Researcher: The target is an HTH LytTR-type domain-containing protein from an unclassified Sphingomonas, and the starting design is an antibody Fv.

Target: MDFWVPYRGSVIRLATDRIERIEAERDYIRIIGEGRSYLLRATLGDMESRLASQSFVRIHRSTVIDLTRIKGMRHVGAGAWVVIDADDTERPVGRNYLSGIRHRLRL

Starting design: VH: EVQLLESGGGLVQPGGSLRLSCAASGFEFSIFVMSWVRQAPGKGLEWVSAISQRGGSTYYADSVKGRFTISRDNSKNTLYLQMNSLRAEDTAVYYCARNPFIKNPLLNLWGRGTLVTVSS VL: QSVLTQPPSVSAAPGQKVTISCSGSSSNIGSGDVSWYQQLPGTAPKLLIYDDDERASGIPDRFSGSKSGTSATLGITGLQTGDEADYYCGTWDSSLNAGVFGGGTKLTVL

Folding the sequences together gives this model.
């Protein structure tokens, strides 16, 4: 599946294998990949459903990420966890999402 | 049933070639890093190679660089190891193993192994 | 010669405790996560511990892992005859850009 996103006054095709993560921003989502970001009017839940058959997973109420970019998970105390992105950025895992991620990664 | 099944081992002369296959079933193959680990008879484990989930990155032990090539076909849930210029010291059981992360060895599923014997 | 150093063997009686050390360097244990594997005679290895101290699924809490500096330790309490196996530590080595294993430790339960 591909997304059609506005860019520099045009609409371009963004392939799902170029998407690194998607973040919620009020009534919009921000699709991040290839050193750029694209703003779409959509819900994160809709994006999660459209990407369900691929390597994407919801890690937080506001974040969907490509699992193949994660190089580790780290417990940060008091039951809180982060994922470690390919660029070493630590991203929080929401409590309600941890078990699903661990199950999918067979941890 | 979650499993990895290696094949393609056998007896080969020094300088020869073999291709190993590893068939995966029961899990989402394409979201895992895959690795080869070998064990010479009576010896310890030796990490051989790994390949990223989409095949974009490959890693090799120095002992096999330039001679072995790891690859994968995610449409067939299969991992491969092409072994060229084989030497007696390559004699080992070769295991296929699954890892959720690149550069974090967490080999949480192993096959039974396939024996490669390199002998005149 | 293994990049990671383990004692070649350890032994203890049933019910006792044993530790197995794994010694490395700043390019491996000092910068990466350590895993431990059990290999029962005639079988493929099995993951026991990952990320230094996390037990793999189905591994009893008698098995524990820890790391300090460039060394890691596997602890086994309440030893059982079924624990007789070879044990390996593993990690990533950033200098070699490769996975590495220790030479293995044979545990004998007497």
């Amino acid at each position: 599946m591909d997304f059609w996103v506005p860019y520099r006054g045009s609409v371009i095709r963004l392939a799902t294998d170029r998407i690194e993560r998607i973040e919620a921003e009020r009534d919009y989502i921000r699709i991040i990949g290839e050193g750029r970001s694209y703003l779409l009017r959509a819900t994160l839940g809709d994006m999660e459903s459209r990407l369900a058959s691929q390597s994407f997973v919801r890690i937080h109420r506001s974040t969907v990420i490509d699992l193949t970019r994660i190089k580790g998970m780290r417990h940060v105390g008091a039951g809180a966890w982060v994922v470690i992105d390919a660029d070493d950025t630590e991203r929080p895992v929401g409590r309600n999402y941890l078990s699903g991620i661990r199950h999918r990664l067979r941890l | 049933e979650v499993q990895l099944l290696e094949s393609g081992g056998g007896l080969v002369q020094p300088g020869g070639s073999l291709r190993l296959s590893c068939a995966a079933s029961g899990f989402e193959f394409s979201i895992f890093v895959m690795s080869w680990v070998r064990q010479a008879p009576g010896k310890g484990l030796e990490w051989v190679s790994a390949i990223s989930q989409r095949g974009g990155s490959t890693y090799y032990a120095d002992s096999v660089k330039g001679r072995f090539t790891i690859s994968r076909d995610n449409s067939k849930n299969t991992l491969y190891l092409q072994m060229n210029s084989l030497r007696a010291e390559d004699t080992a059981v070769y295991y296929c193993a699954r890892n959720p992360f690149i550069k974090n060895p967490l080999l949480n599923l192993w096959g039974r192994g396939t024996l490669v014997t390199v002998s005149s | 010669q293994s990049v990671l150093t383990q004692p070649p063997s350890v032994s203890a009686a049933p019910g006792q405790k044993v530790t197995i050390s794994c010694s490395g360097s700043s390019s491996n244990i000092g910068s990466g996560d350590v895993s431990w594997y059990q290999q029962l005679p005639g079988t493929a290895p099995k993951l026991l511990i990952y990320d230094d101290d996390e037990r793999a699924s189905g591994i009893p809490d008698r098995f524990s892992g820890s790391k300090s500096g460039t060394s890691a330790t596997l602890g086994i309490t309440g030893l059982q005859t079924g624990d007789e196996a070879d044990y390996y530590c593993g990690t990533w080595d950033s200098s070699l850009n490769a996975g590495v294993f220790g030479g293995g430790t044979k545990l004998t339960v007497l």

How does the antibody sit?

Modeller: Every structure and binding effect here is a computed prediction, presumably a reasonable guess, and none is a measurement. HC and LC mark the antibody's heavy and light chains, and numbering is sequential along each chain.

Much of the interface gathers around the target's C-terminal end. HC Glu28 forms a salt bridge with target Arg104, while HC Phe32, Arg98, Pro100, Phe101 and Leu106 lie against target residues Leu105 to Leu107. HC Gly26 and Asn108 hydrogen-bond to target Arg106, and LC Tyr50 to target Arg102. Alongside, HC Phe101 reaches target Ile70 to Gly72, HC Gln53 rests on target Thr68, and HC Arg54 pairs with target Asp66.

Researcher: Would you classify HC Pro100→Met as affinity-enhancing, affinity-reducing or neutral?

Modeller: Strongly affinity-reducing, by prediction. The proline in CDR-H3 rests against target Leu105, whereas the mutant cannot be placed on the target with confidence. Proline's ring restricts the backbone, so it may hold this loop in a shape that fits the site.

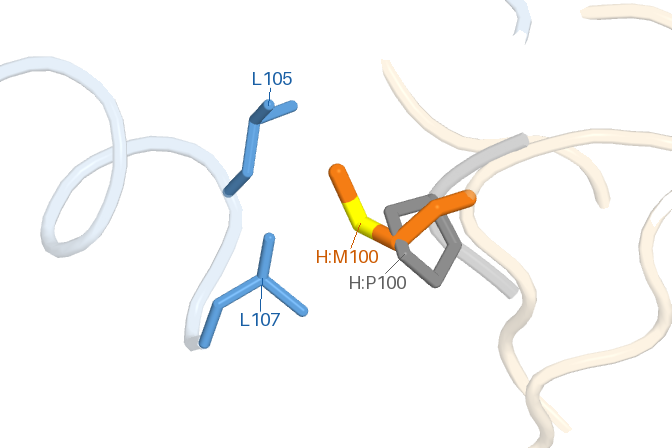
HC Pro100→Met is laid onto the earlier pose, with the old side chain gray, the new one orange, and target Leu105 and Leu107 blue. These views use one predicted model apiece and draw its polar contacts as dashes; some don't hold up in repeat predictions, and the text doesn't count them.

Researcher: If we introduce LC Asp33→Ser, should we expect the binder to improve?

Modeller: Yes, improvement is expected, and this mutant becomes the running best. Neither residue at this CDR-L1 position keeps a steady contact with the target, so the contacts don't explain the gain.

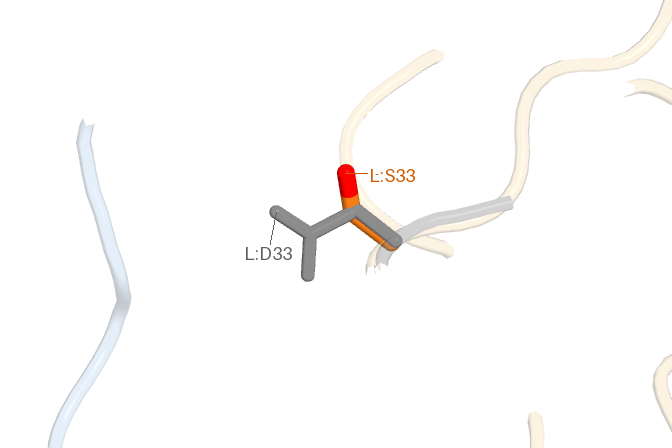
LC Asp33→Ser is shown with the old binder laid onto the new pose.

Researcher: What consequence does HC Phe101→Trp have for binding?

Modeller: Predicted binding becomes weaker. In the running best, this CDR-H3 phenylalanine nestles among target Leu67, Ile70, Lys71, Gly72, Met73 and Leu105. Tryptophan keeps most of these but trades target Leu67 for Leu107, and HC Arg54 gains a hydrogen bond to the backbone of target Asp17. The larger ring probably fits this mostly nonpolar patch less well.

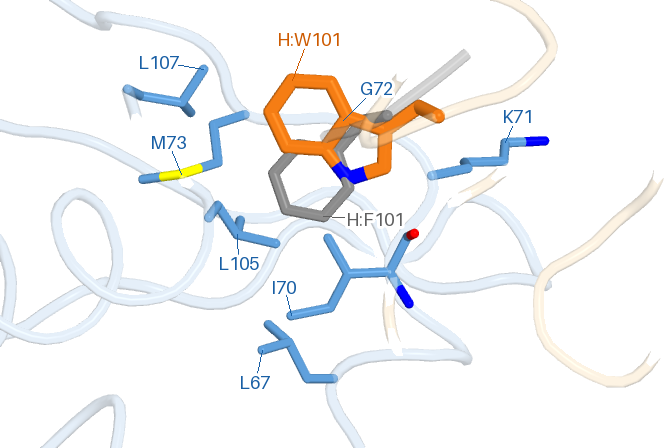
HC Phe101→Trp is shown among target Leu67, Ile70 to Met73, Leu105 and Leu107.

Researcher: How would you classify HC Arg54→Gly?

Modeller: As sharply reducing predicted affinity. This CDR-H2 arginine forms a salt bridge with target Asp66 and both touches and hydrogen-bonds to target Thr68. Glycine keeps no lasting contact. Those polar interactions seem to be worth more than any relief from removing a positive charge near target Arg69.

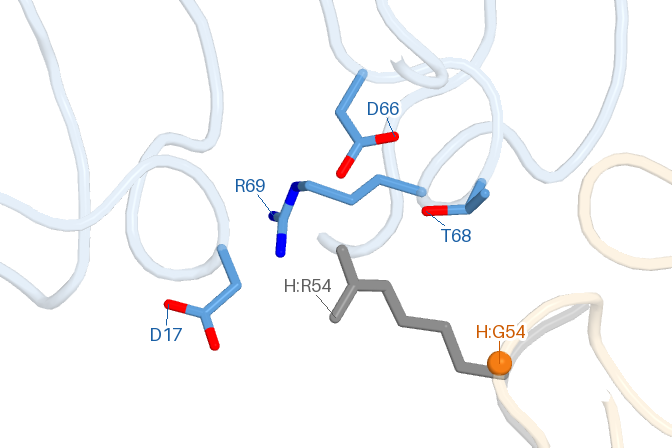
HC Arg54→Gly is shown with target Asp17, Asp66, Thr68 and Arg69.

Researcher: Should we expect an improvement from HC Gly26→Ile?

Modeller: No, expect no meaningful change, so glycine stays. Its backbone in CDR-H1 hydrogen-bonds to target Arg106, which isoleucine only grazes. Meanwhile HC Arg54 comes to rest against target Asp17. Either the lost bond contributes little or the new contact offsets it.

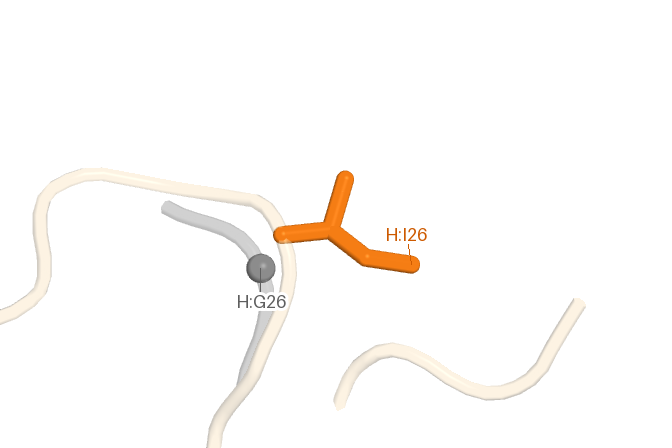
HC Gly26→Ile is shown with no target residue close enough to draw.

Researcher: What does HC Ser30→Pro do to binding?

Modeller: Modelled binding becomes stronger, and the proline joins the running best. Serine and proline alike only brush target Thr68, but HC Arg54 gains a hydrogen bond to the backbone of target Asp17. Proline may help indirectly by stiffening CDR-H1 in a useful shape.

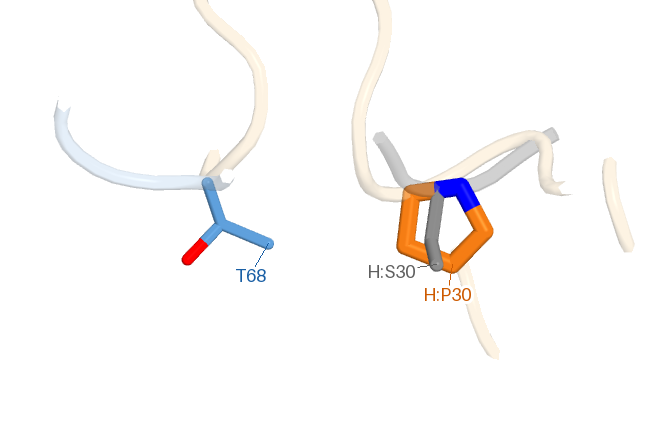
HC Ser30→Pro is shown beside target Thr68.

Researcher: Is HC Phe32→Leu affinity-enhancing, affinity-reducing or neutral?

Modeller: Affinity-reducing, in the prediction. This CDR-H1 phenylalanine lies against both target Leu105 and Arg106, and leucine keeps only the former. A flat aromatic ring can offer a broad face to an arginine as well as to a nonpolar neighbour, which may be why a smaller hydrophobic side chain falls short.

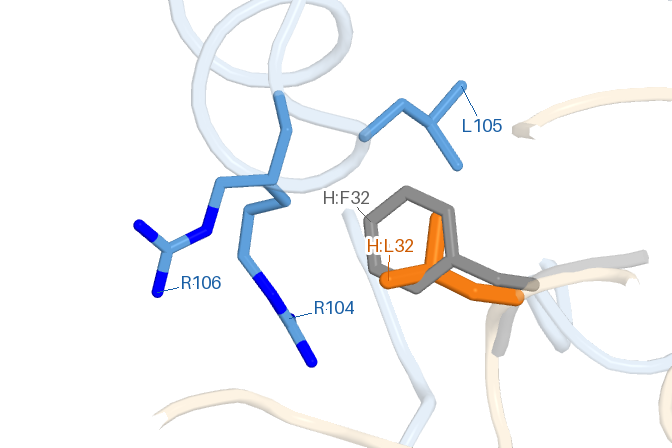
HC Phe32→Leu is shown with target Arg104, Leu105 and Arg106.

Researcher: If we introduce HC Gln53→Gly, should the binder improve?

Modeller: No, expect a steep decline. In the running best, this CDR-H2 glutamine hydrogen-bonds to the backbone of target Leu67 and Ile70 and leans on target Thr68. Glycine holds none of these. The surroundings shift too: HC Ile31 leaves target Leu67, and HC Arg54 moves from target Arg69 toward Asp17 and Ser55. Glutamine's particular fit seems to help position its neighbours.

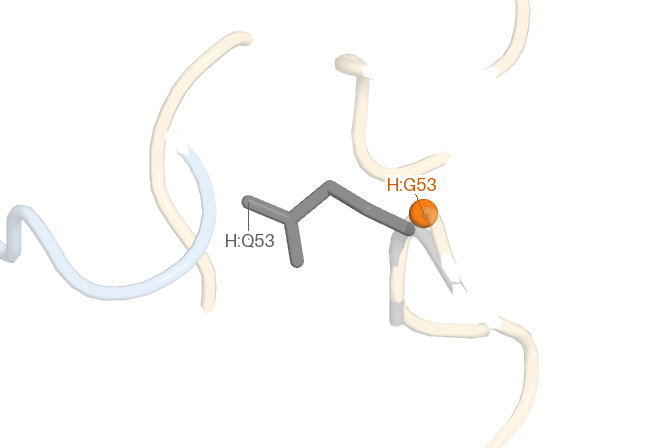
HC Gln53→Gly is shown with the old binder laid onto the new pose.

Researcher: What consequence does HC Glu28→Met have?

Modeller: Essentially none for predicted binding, so glutamate stays. This CDR-H1 position gives up its salt bridge and packing with target Arg104, and methionine settles against target Gln54 and Ser55 instead. The new packing may compensate, or the salt bridge may be worth little, as is common when water competes for the charges.

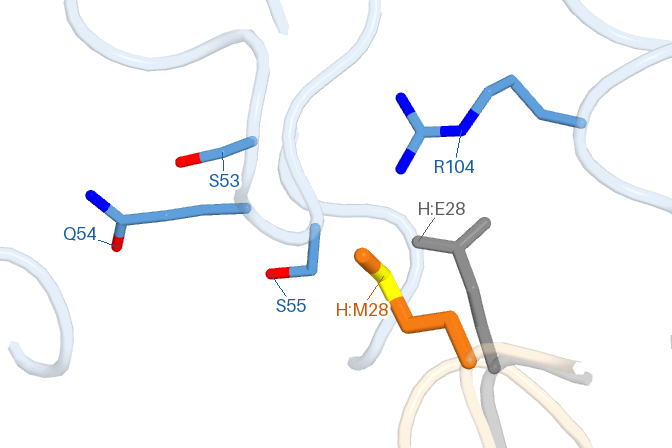
HC Glu28→Met is shown with target Ser53, Gln54, Ser55 and Arg104.

Researcher: Which class does HC Gln53→Arg fall into?

Modeller: Affinity-reducing, by a large computed margin. Like glutamine, arginine bonds to the backbone of target Leu67 and Ile70 and touches target Thr68, so its own contacts don't explain the drop. Next door, however, HC Arg54 loses its bond to target Asp17 and its packing against target Arg69. A longer, positive side chain may disturb that neighbouring arginine.

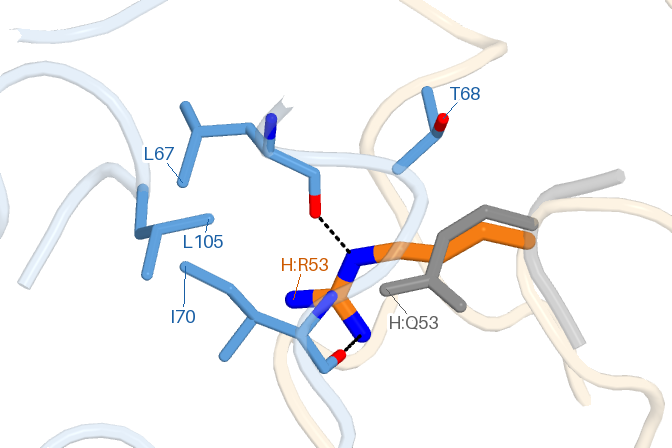
HC Gln53→Arg is shown with target Leu67, Thr68, Ile70 and Leu105.

Researcher: Should we expect HC Ile102→Glu to improve the binder?

Modeller: Yes, a gain is expected, and the change enters the running best. Isoleucine in CDR-H3 scarcely reaches target Lys71, whereas glutamate forms a backbone-to-backbone hydrogen bond with it, although HC Phe101 loses contact with target Ile70. The new bond doesn't involve the side chain, but a negative charge near the lysine may help draw the loop into place.

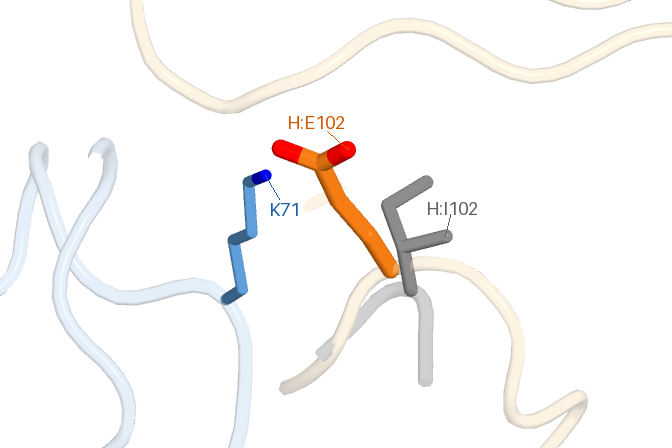
HC Ile102→Glu is shown beside target Lys71.

Researcher: What happens to binding with HC Gly56→Leu and LC Glu54→Asp together?

Modeller: Predicted binding is about the same, and neither change is kept. These positions, in CDR-H2 and CDR-L2 respectively, have no stable contact with the target before or after, which fits the lack of effect.

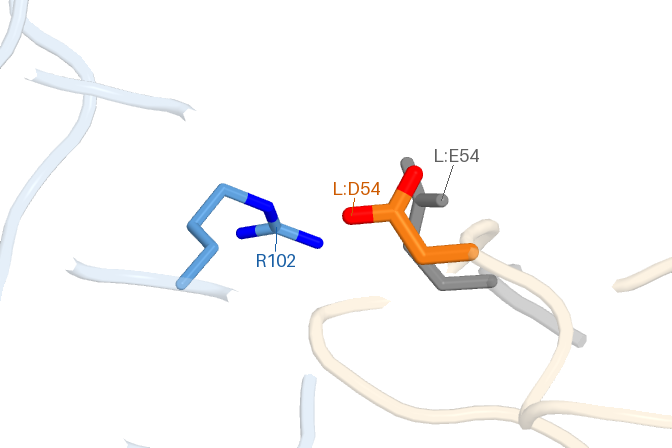
LC Glu54→Asp is shown with target Arg102.

Researcher: How would you classify LC Asn97→Asp?

Modeller: As neutral for predicted affinity, so the running best stands. Neither residue at this CDR-L3 position engages the target steadily. HC Ile31 picks up a contact with target Arg104, to no evident benefit. Added negative charge doesn't appear to help everywhere, even against an arginine-rich site.

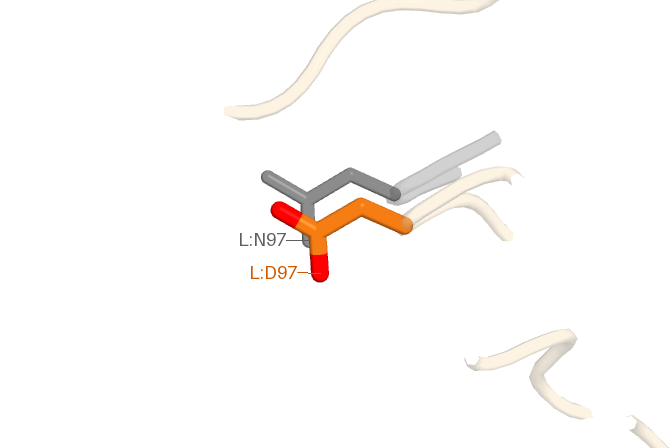
LC Asn97→Asp is shown with no target residue within drawing range.

Researcher: If we introduce LC Asp52→Asn, should we expect improvement?

Modeller: No, expect little difference, and the running best stays as it is. The change removes a charge from CDR-L2 while preserving the side chain's shape, and neither version has a persistent contact with the target.

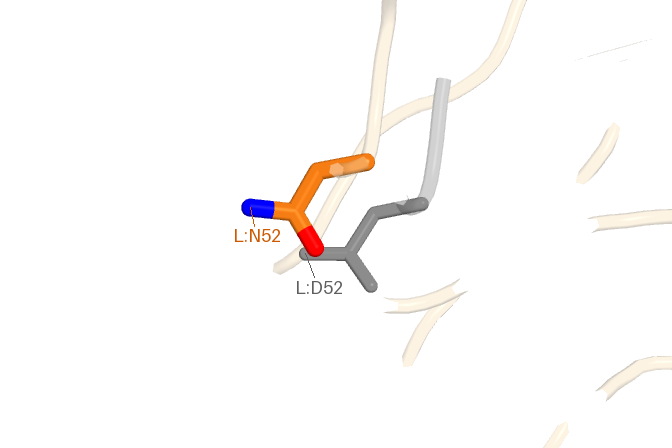
LC Asp52→Asn is shown with no target residue near enough to appear.

Researcher: What consequence do HC Arg98→Lys and HC Pro100→Ala have together?

Modeller: Modelled binding becomes much weaker. In CDR-H3, the arginine lies against target Arg106 despite their like charges, and the proline against target Leu105. Lysine and alanine only skim that stretch. HC Gly26 and Phe32 also lose their hold on target Arg106. New contacts from HC Phe101, Glu102 and Asn108 apparently don't make up for this. Looser packing around the target's tail is a plausible cause, but the blame can't be divided between the changes.

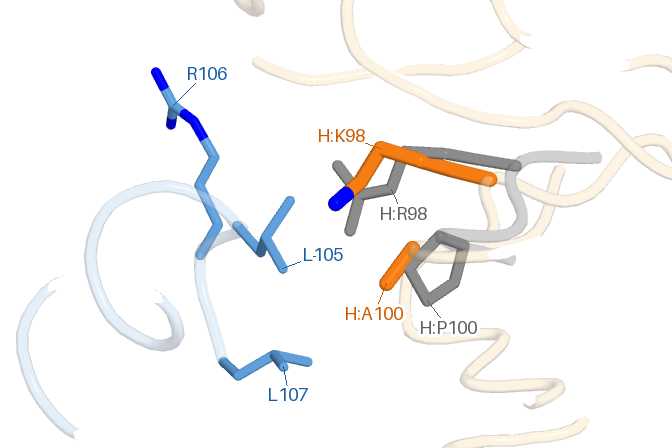
HC Arg98→Lys and HC Pro100→Ala are shown with target Leu105, Arg106 and Leu107.

Researcher: Is HC Asn104→Ser with LC Asp52→Asn enhancing, reducing or neutral?

Modeller: Affinity-enhancing, as computed, and both changes pass into the running best. Neither position contacts the target steadily before or after, but HC Phe101 regains target Ile70, and HC Glu102 now rests against target Lys71. Since the LC change alone is predicted to be neutral, the serine may be adjusting CDR-H3, either by itself or in concert with it.

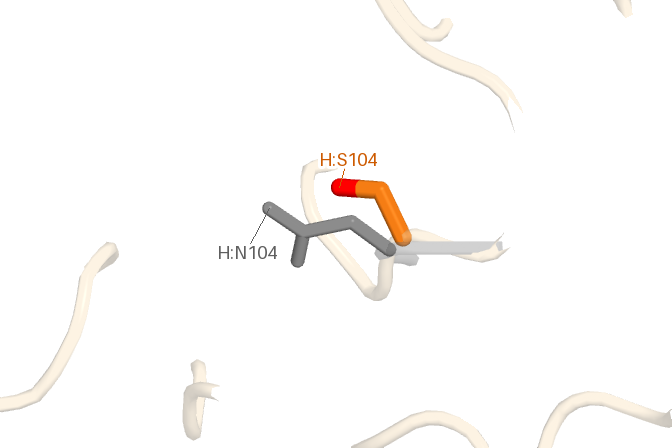
HC Asn104→Ser is shown with no target residue close enough to draw.

Researcher: Should we expect the binder to improve with HC Asn108→Arg and LC Tyr50→Pro?

Modeller: No, expect a decline. The arginine in CDR-H3 preserves asparagine's hydrogen bond to the backbone of target Arg106. The framework tyrosine bonds to target Arg102 and lies against target Leu107, and proline does neither. Elsewhere, HC Pro100 slides from target Leu105 to Leu107, HC Leu106 loses target Leu107, and HC Gly26 loses its bond to target Arg106. Removing the tyrosine could account for the result, but neither change is seen alone.

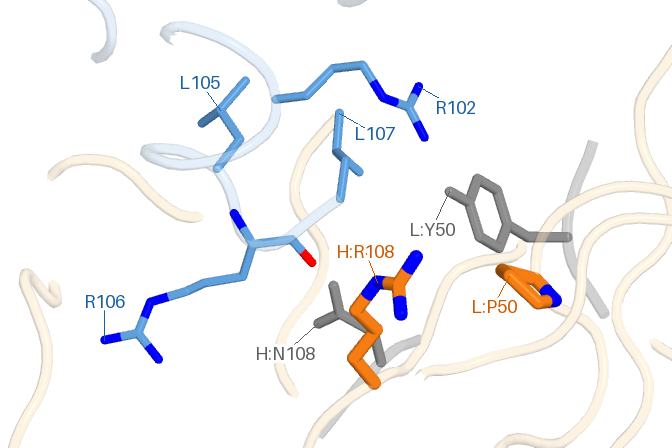
HC Asn108→Arg and LC Tyr50→Pro are shown with target Arg102, Leu105, Arg106 and Leu107.

Researcher: Which design comes out best overall?

Modeller: The one carrying HC Ser30→Pro, Ile102→Glu and Asn104→Ser, with LC Asp33→Ser and Asp52→Asn. It is predicted to bind far better than the starting design, and its interface is modelled with confidence.

Final design: VH: EVQLLESGGGLVQPGGSLRLSCAASGFEFPIFVMSWVRQAPGKGLEWVSAISQRGGSTYYADSVKGRFTISRDNSKNTLYLQMNSLRAEDTAVYYCARNPFEKSPLLNLWGRGTLVTVSS VL: QSVLTQPPSVSAAPGQKVTISCSGSSSNIGSGSVSWYQQLPGTAPKLLIYDNDERASGIPDRFSGSKSGTSATLGITGLQTGDEADYYCGTWDSSLNAGVFGGGTKLTVL

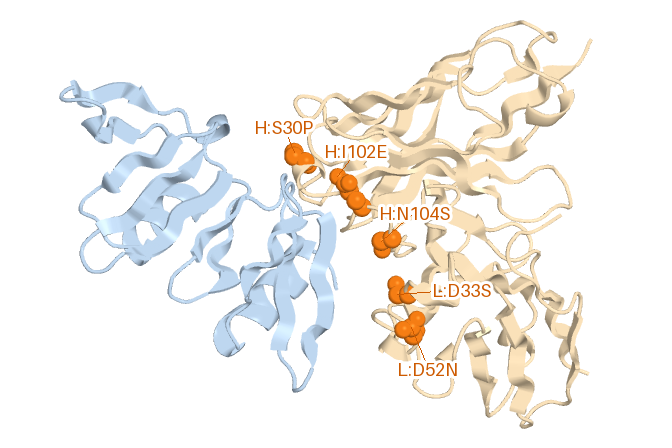
The whole final complex is shown with the target pale blue, the binder pale orange, and the side chains that differ from the start as orange spheres.

Researcher: So what does this target want from a binder?

Modeller: The predictions favor close packing around target Leu105, Arg106 and Leu107. That means an aromatic ring at HC Phe32, a rigid proline at HC Pro100, and a ring of phenylalanine's size at HC Phe101, bridging the tail and target Ile70 to Met73. HC Arg98, Leu106 and Asn108 and LC Tyr50 complete that surface, though their separate contributions are unresolved.

Around target Leu67 to Lys71, the predictions favor well-placed polar groups: the neutral amide of HC Gln53 for the target's backbone, the long hydrogen-bond donor HC Arg54 for target Thr68 and Asp17, and HC Glu102 beside target Lys71. Positions with little or no direct contact matter too, with HC Pro30, LC Ser33 and the pairing of HC Ser104 with LC Asn52 all preferred. HC Gly26 and Glu28 each tolerate a nonpolar replacement.

The predictions argue against reducing HC Gln53 or Arg54 to glycine, putting arginine in place of HC Gln53, enlarging HC Phe101, shrinking HC Phe32 or giving up HC Pro100.